# A helical minibinder against a bacterial aminopeptidase

The target was a bacterial aminopeptidase, possibly just one domain of it, and the starting design was a helical minibinder of 93 residues. All structures here were modeled, so every effect on binding should be read as a prediction rather than a measurement.

Target: MPDRAHHHPVDPELLPGARNAIDTCLRLKPQERITIITDTVTRGIAGALQSEVERVGSDYSLFVLEHHARRPLKYMPEIILDDLALSQVSIFAAQSQPGDLSARTQMTNVVNRHHIRHAHMVNINRQIMLEGMRADFCAVDELSQRLV

Starting binder: MESASEVLDAALRIARENRRNPEIVDKVLLYFAMKIARLARSNPEAAEEIQPLLQRAIELFDRAQENGSEEDMEEVIRLMEAIAERLKEAERQ

A model of the two together, with the target as the first chain:
Amino acid sequence: MPDRAHHHPVDPELLPGARNAIDTCLRLKPQERITIITDTVTRGIAGALQSEVERVGSDYSLFVLEHHARRPLKYMPEIILDDLALSQVSIFAAQSQPGDLSARTQMTNVVNRHHIRHAHMVNINRQIMLEGMRADFCAVDELSQRLV
Amino acid sequence: MESASEVLDAALRIARENRRNPEIVDKVLLYFAMKIARLARSNPEAAEEIQPLLQRAIELFDRAQENGSEEDMEEVIRLMEAIAERLKEAERQ
């Protein structure tokens, strides 16, 4: 079962960056479903993202990786991949760790198979959120996202 | 706009120039994974032929991060070159 996460206090300074991710980058609509994947280190940022999803009114799931598998991940947990397949939009907001690229490629395969609008916010931190969306971590495009 | 071939070549140059920065090499490998997954939509046989090269590249990338092996990282680069050539061939069909 997905974590619909216990209430997490939201740092209001993170909200403008989270709103940019939800509204500008992903263009989430109320009728769409979103899967948010985060980790314990990044949970505060994911809380701000969660708050903005609730503002839009979309249905969602949130997963904290450490609740579902030992890290570094050797594989993306099947429960997460199955949930992702139900969504139109997704966010990976977590730290990368050496050895976890294979798990992230499993996620990428599902994203591409289901044409999910995905934000890959790897190693996102407070400073990046406060400065807005400077990094090229918003969406994995279908064909034309340039490497920076 | 750049062609698909030019974008793949640019990604290879980025990985080669930054082979000592695992965050950058990680991003380039994920980019290749996305291209293979996209190819699988229209040409699943070609994608299946390329997938073992990606799997080997990721395996060596993980090993290089653990032991600091420059030789393993150089092989990762060579595998990415092979993947890019296979992707270009598949697009001509």

The binder laid its helix 2 along a target helix running from Asp100 to His114. At one end, binder Glu23 hydrogen-bonded to target Asn123, and Asp26 formed a salt bridge with target Arg104 while lying near the like-charged Asp100. Binder Leu29 and Leu30, with Ile58 and Phe61 from helix 3, gathered around target Leu101. Further along, binder Met34, Ala37 and Arg41 met the target from Thr108 to His115, while Tyr31 rested on target Leu147.

Each mutant was made from the best design so far, the parent, and compared with it. Throughout, residues numbered 96 or higher belong to the target, and lower numbers to the binder.

## Helix 2 and its neighbors

Mutant 1 combined Glu23Tyr, Leu29Ile and Arg38Tyr. Glu23 had bonded to target Asn123 and Leu29 had leaned on Leu101, while Arg38 had no lasting contact. Predicted affinity fell sharply, and no reliable pose emerged. The lost hydrogen bond or a β-branched residue in the helix may have hurt, but the mutations could not be separated.

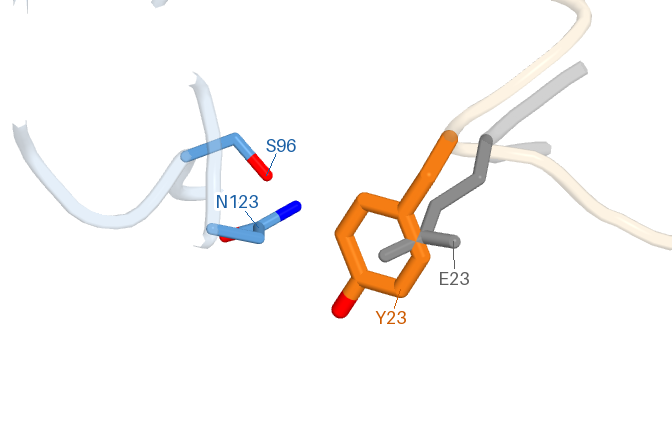
Glu23Tyr near target Ser96 and Asn123, with the old side chain in gray, the new one in orange and target residues in blue. Throughout, dashed lines are the polar contacts of just the one model drawn; the text follows the consensus of the predictions, so the two can differ.

Mutant 2, Met34Gln, replaced a side chain that lay against target Thr108. It was predicted to bind better and became the parent. Gln34 kept Thr108 and also reached Leu143, although Ala37 lost its contact with Asn109 and Arg41 its hydrogen bond to His115. A polar residue of similar length apparently fit here, but the contacts did not clearly explain the gain.

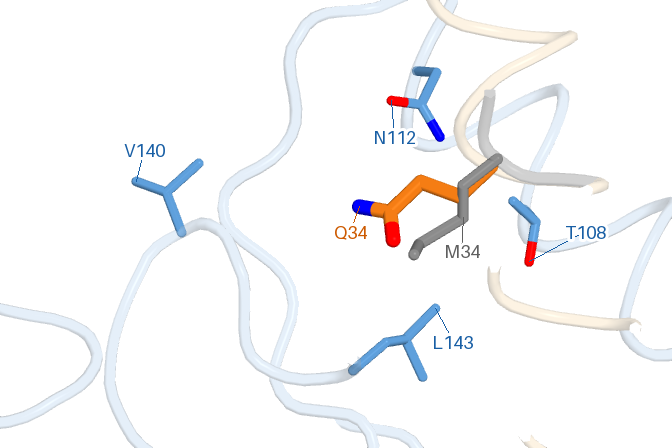
Met34Gln with target Thr108, Asn112, Val140 and Leu143.

Mutant 3, Asp26Lys, reversed a charge that touched target Leu101, paired with Arg104 and sat near Asp100. It ranked far worse, with no dependable pose. The mutation removed a salt bridge and put lysines side by side at 26 and 27, which may have been too much positive charge near Arg104.

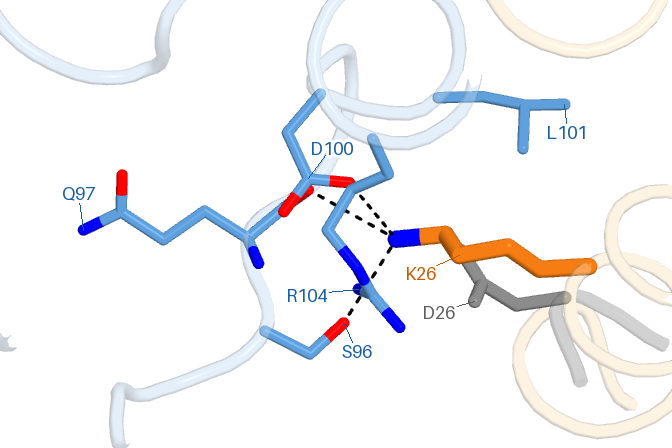
Asp26Lys with target Ser96, Gln97, Asp100, Leu101 and Arg104.

Mutant 4 carried Ala4Leu, Lys27Glu, Gln34Ala and Ile77Leu. Lys27 had only grazed target Leu147, Gln34 had contacted Thr108 and Leu143, and the other two had no stable contact. Predicted affinity rose, and all four mutations passed into the new parent. Glu27 formed a salt bridge with target Arg146 and a hydrogen bond to His120, while Ala34 just brushed Thr108 and Asn112. An acid facing this basic patch was a plausible cause, though it was not isolated.

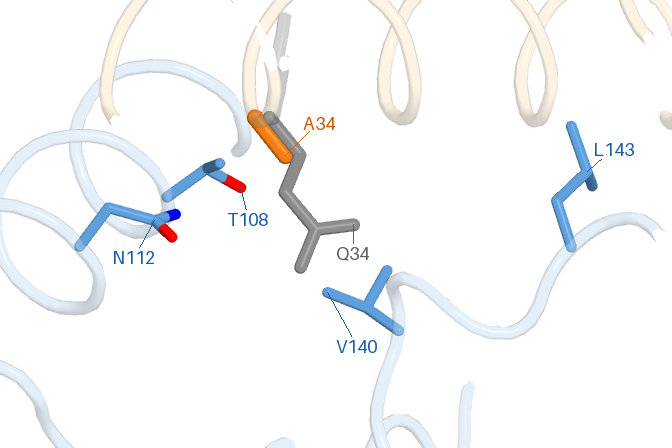
Gln34Ala with target Thr108, Asn112, Val140 and Leu143.

Mutant 5 repeated Asp26Lys in this parent, where Asp26 still touched target Leu101 and paired with Arg104 near Asp100. This time predicted affinity was essentially unchanged, and the parent stayed. Lys26 formed a salt bridge with Asp100 and hydrogen bonds to Ser96 and the Gln97 backbone, while Glu27 picked up Arg104. That handover probably explained why the lysine was now tolerated. Its closeness to Arg104, and lost packing at Leu29 and Ala33, may have offset the new bonds.

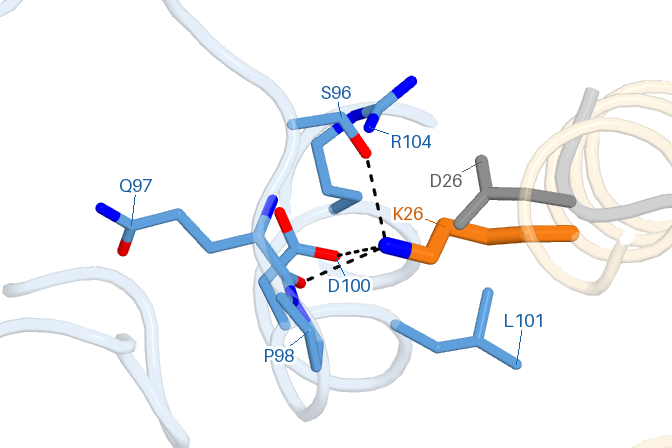
Asp26Lys with target Ser96, Gln97, Pro98, Asp100, Leu101 and Arg104.

Mutant 6 joined Asp26Lys to Val7Arg and Gln65Glu. Asp26 had the same partners as before, Val7 had none, and Gln65 lightly touched target Pro98. The mutant was predicted to bind more tightly and became the parent, with all three mutations. Lys26 and Glu27 paired as in mutant 5, and Arg7 made no steady contact. Glu65 settled against Pro98 and hydrogen-bonded to the Gly99 backbone. Since Lys26 alone had been neutral, this grip on the loop seemed the likeliest contributor.

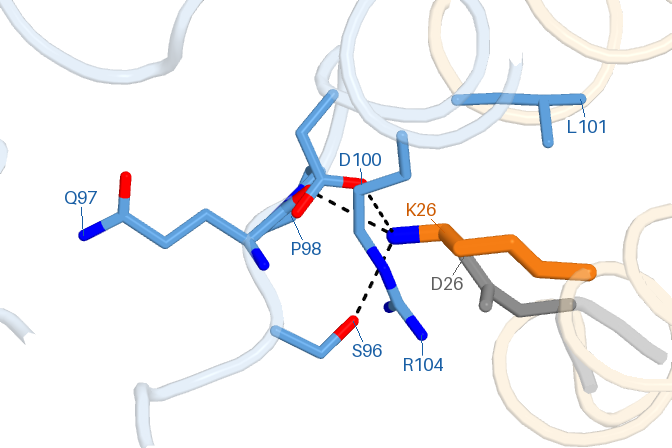
Asp26Lys, one of three mutations, with target Ser96, Gln97, Pro98, Asp100, Leu101 and Arg104.

## Around target Leu101

Mutant 7, Asp62Pro, changed a helix 3 residue that only skimmed target Leu101. It was predicted to bind much more weakly. The pose shifted, Pro62 held no contact, and Glu23 lost a hydrogen bond to target Ser96. Proline lacks the backbone NH that a helix needs, so it probably distorted helix 3.

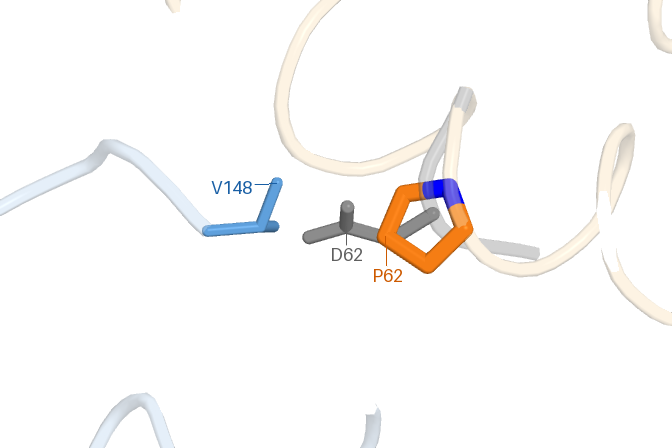
Asp62Pro with target Val148, the old binder laid onto the new pose.

Mutant 8 comprised Arg7Ser, Leu30Ala and Ile58Trp. Arg7 had no target partner, but Leu30 lay against Leu101, Arg104 and Thr105, and Ile58 against Leu101 and Thr105. It ranked far worse and could not be placed with confidence. Shrinking one side chain while greatly enlarging another probably spoiled the fit around Leu101.

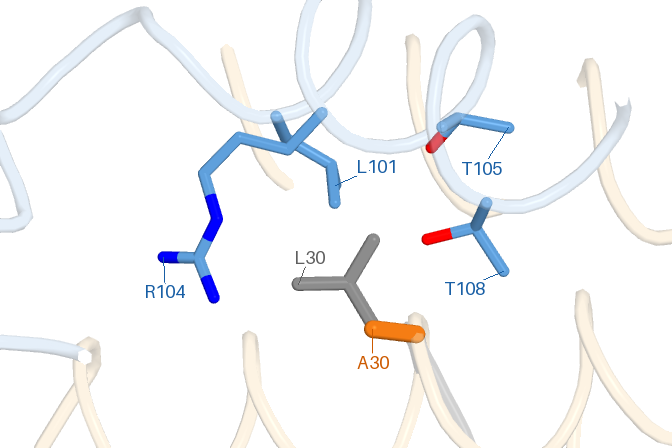
Leu30Ala with target Leu101, Arg104, Thr105 and Thr108, the mutant laid onto the parent's pose.

## The flanks of the interface

Mutant 9 made Ala34Arg, Arg38Gln and Arg41Leu. Ala34 had brushed target Thr108 and Asn112, Arg38 had rested on Asn112, and Arg41 had hydrogen-bonded to His115 and the Arg113 backbone. Predicted affinity dropped steeply. Arg34 bonded to His120 and Gln38 to Asp141, but Leu41 kept only nonpolar contact with His115, and Leu30 left Thr105. The new bonds apparently could not replace those at the end of the target helix.

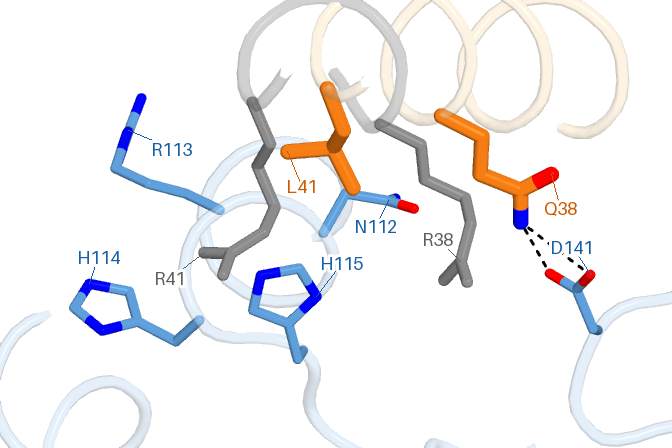
Arg41Leu and Arg38Gln with target Asn112, Arg113, His114, His115 and Asp141.

Mutant 10, Glu65Leu, replaced the residue holding target Pro98 and the Gly99 backbone. It was predicted to bind worse. Leu65 made only glancing contact with Gly99. Leucine cannot accept a hydrogen bond, which suggested that this exposed loop backbone favored a polar partner.

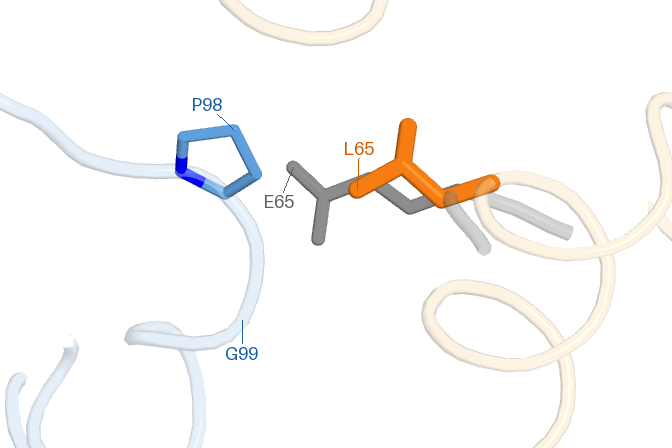
Glu65Leu with target Pro98 and Gly99.

Mutant 11 brought together Arg7Tyr, Lys35Leu, Ala37Gly and Arg38Gln. Ala37 had sat on target Asn109 and Arg38 on Asn112, while the others had no persistent contact. It ranked far worse. Tyr7 grazed Arg146 and Gly37 grazed Asn112, but Leu35 and Gln38 held nothing. Thinner packing and a helix-weakening glycine were plausible causes.

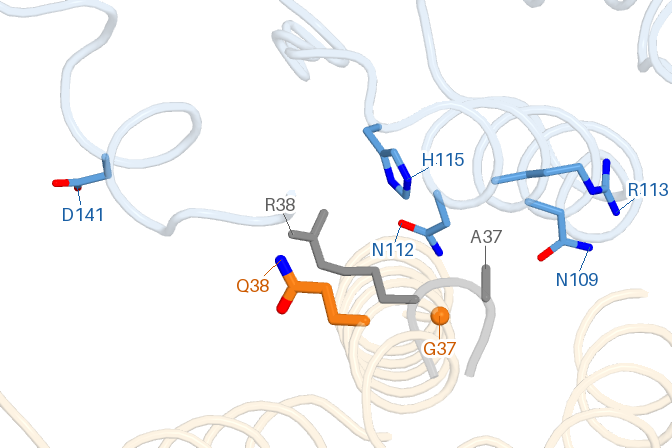
Arg38Gln and Ala37Gly with target Asn109, Asn112, Arg113, His115 and Asp141.

Mutant 12, Arg7Lys, altered a helix 1 residue without a steady target contact. It ranked about the same and was not kept. Lys7 also found no partner, as expected for a conservative swap outside the interface.

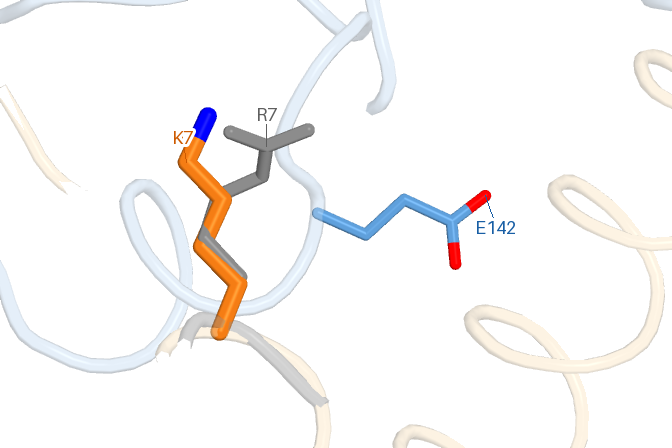
Arg7Lys with target Glu142.

Mutant 13 combined Ala11Tyr, Leu30His and Tyr31Lys. Ala11 had grazed target Leu143, Tyr31 had lain against it, and Leu30 had covered Leu101, Arg104 and Thr105. Predicted affinity fell. Tyr11 and Lys31 both contacted Leu143, and His30 bonded to Thr108. However, His30 gave up Thr105 and reached His120, which lost its bond to Glu27. A polar ring may have suited this site less well than leucine.

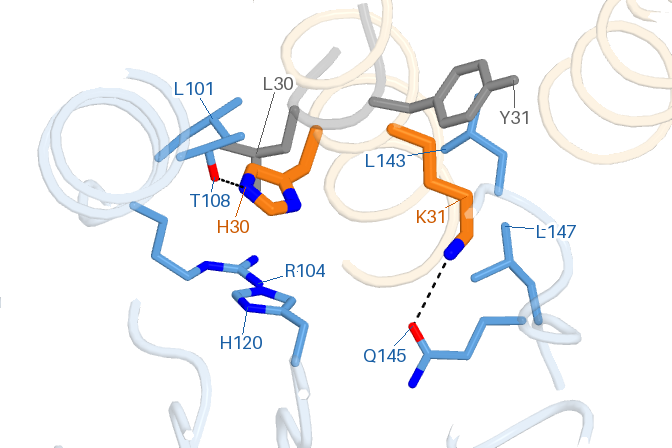
Leu30His and Tyr31Lys with target Leu101, Arg104, Thr108, His120, Leu143, Gln145 and Leu147.

Mutant 14, Ala40Glu, changed a residue in faint contact with target Arg113. Predicted affinity held level, so the parent remained. Glu40 formed a salt bridge with Arg113, but Arg41 stopped packing against that residue. Exposed salt bridges often add little, and this one may simply have traded one contact for another.

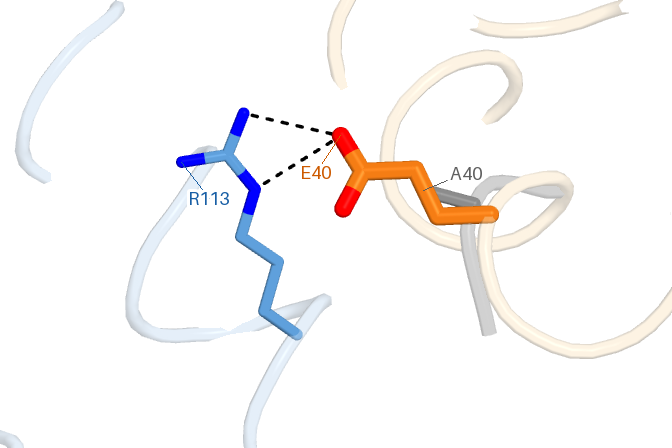
Ala40Glu with target Arg113.

## Around target Asp100, Arg104 and His120

Mutant 15 carried Glu27Asn, Leu29Met and Ile58Arg. Glu27 had bound target Arg104 and His120, Leu29 had skimmed Leu101, and Ile58 had contacted Leu101 and Thr105. The mutant was predicted to bind far worse, and its pose was uncertain. Losing the acid or placing a charge against Leu101 could each have been responsible.

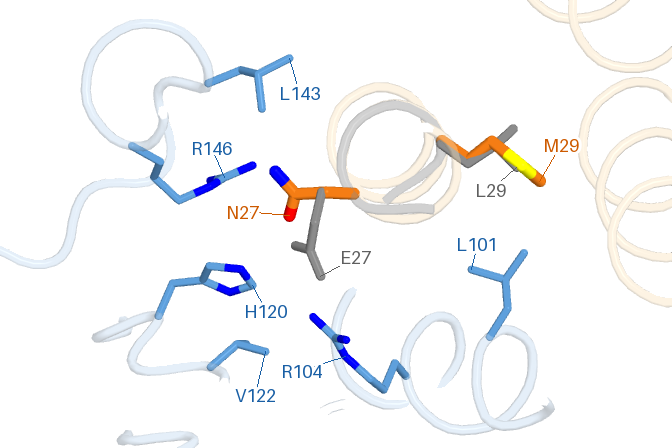
Glu27Asn and Leu29Met with target Leu101, Arg104, His120, Val122, Leu143 and Arg146, the mutant laid onto the parent's pose.

Mutant 16, Lys26Arg, replaced the lysine that touched target Leu101 and bonded to Ser96, Asp100 and the Gln97 backbone. Predicted affinity fell a long way. Arg26 kept Ser96, Asp100 and Leu101 but missed Gln97, and Glu23 lost Ser96. The broader guanidinium group may have fit the loop poorly, although these changes hardly explained so large a drop.

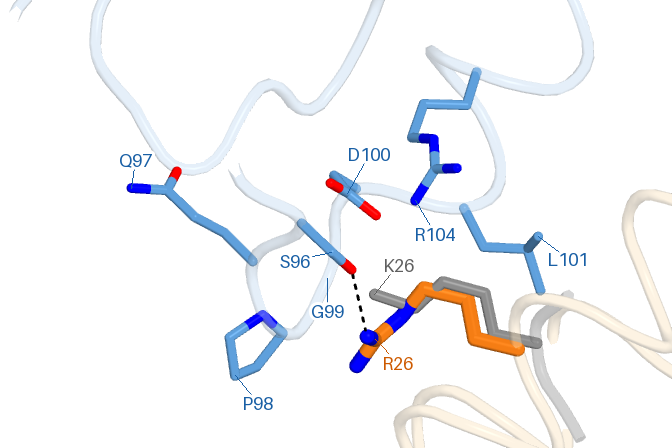
Lys26Arg with target Ser96, Gln97, Pro98, Gly99, Asp100, Leu101 and Arg104.

Mutant 17 consisted of Arg7Lys, Glu23Met, Leu30Glu and Ile58Val. Arg7 had no partner, Glu23 had bonded to target Ser96, and Leu30 and Ile58 had shared Leu101 and Thr105. It ranked far worse. Met23 lost Ser96, and neither Glu30 nor Val58 kept Thr105. Glu30 paired with Arg104 and took His120 from Glu27. Arg7Lys alone had been neutral, so the cost probably lay with the others, perhaps in burying a charge beside Leu101.

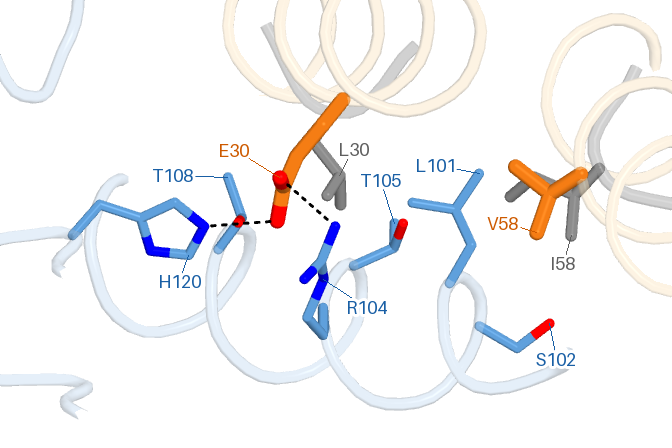
Leu30Glu and Ile58Val with target Leu101, Ser102, Arg104, Thr105, Thr108 and His120.

Mutant 18, Glu27Gln, neutralized the side chain that bound target Arg104 and His120. It was predicted to bind much more weakly. Gln27 left both and turned toward Asp141 and Leu143, while Glu23 paired with Arg104 instead. Glutamine is nearly the same shape as glutamate, so the negative charge at 27 appeared to be what mattered.

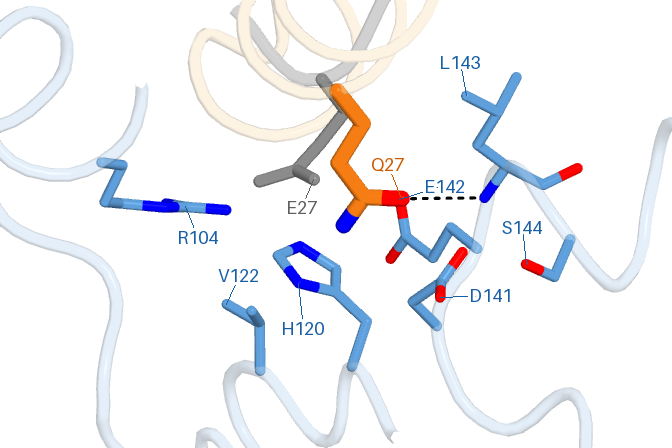
Glu27Gln with target Arg104, His120, Val122, Asp141, Glu142, Leu143 and Ser144.

## The resulting complex

The best design overall was mutant 6, which was predicted to bind far better than the start, with a confidently modeled interface. It differed from the start by Ala4Leu, Val7Arg, Asp26Lys, Lys27Glu, Met34Ala, Gln65Glu and Ile77Leu.

Final binder: MESLSERLDAALRIARENRRNPEIVKEVLLYFAAKIARLARSNPEAAEEIQPLLQRAIELFDRAEENGSEEDMEEVLRLMEAIAERLKEAERQ

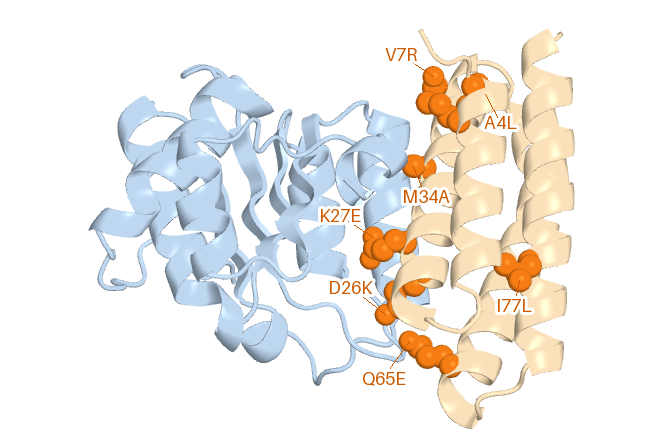
The final complex, with the target in pale blue, the binder in pale orange and side chains that differ from the start as orange spheres.

## What the target wants

The predictions favored a nonpolar center, with binder Leu30, Ile58 and Phe61 around target Leu101, and Tyr31 and Ile14 against target Leu143 and Leu147. Beside it, they favored glutamate at 27 for target Arg104 and His120. With that acid present, lysine at 26 could engage Asp100 and the Ser96–Gln97 loop, though aspartate there ranked similarly.

At the edges, the favored designs had hydrogen-bonding side chains: Glu23 for target Ser96, Glu65 for the Gly99 backbone, and Arg41 for His115 and the Arg113 backbone. Small Ala37 and long Arg38 lay against target Asn109 and Asn112.

Single mutations argued against neutralizing 27, arginine at 26, leucine at 65 and proline within helix 3. Lysine at 26 was also disfavored in the earlier parent that still had Lys27. Combined mutations suggested, less firmly, avoiding small or polar residues at 30, bulk or charge at 58, glycine at 37 and loss of the arginines at 38 and 41.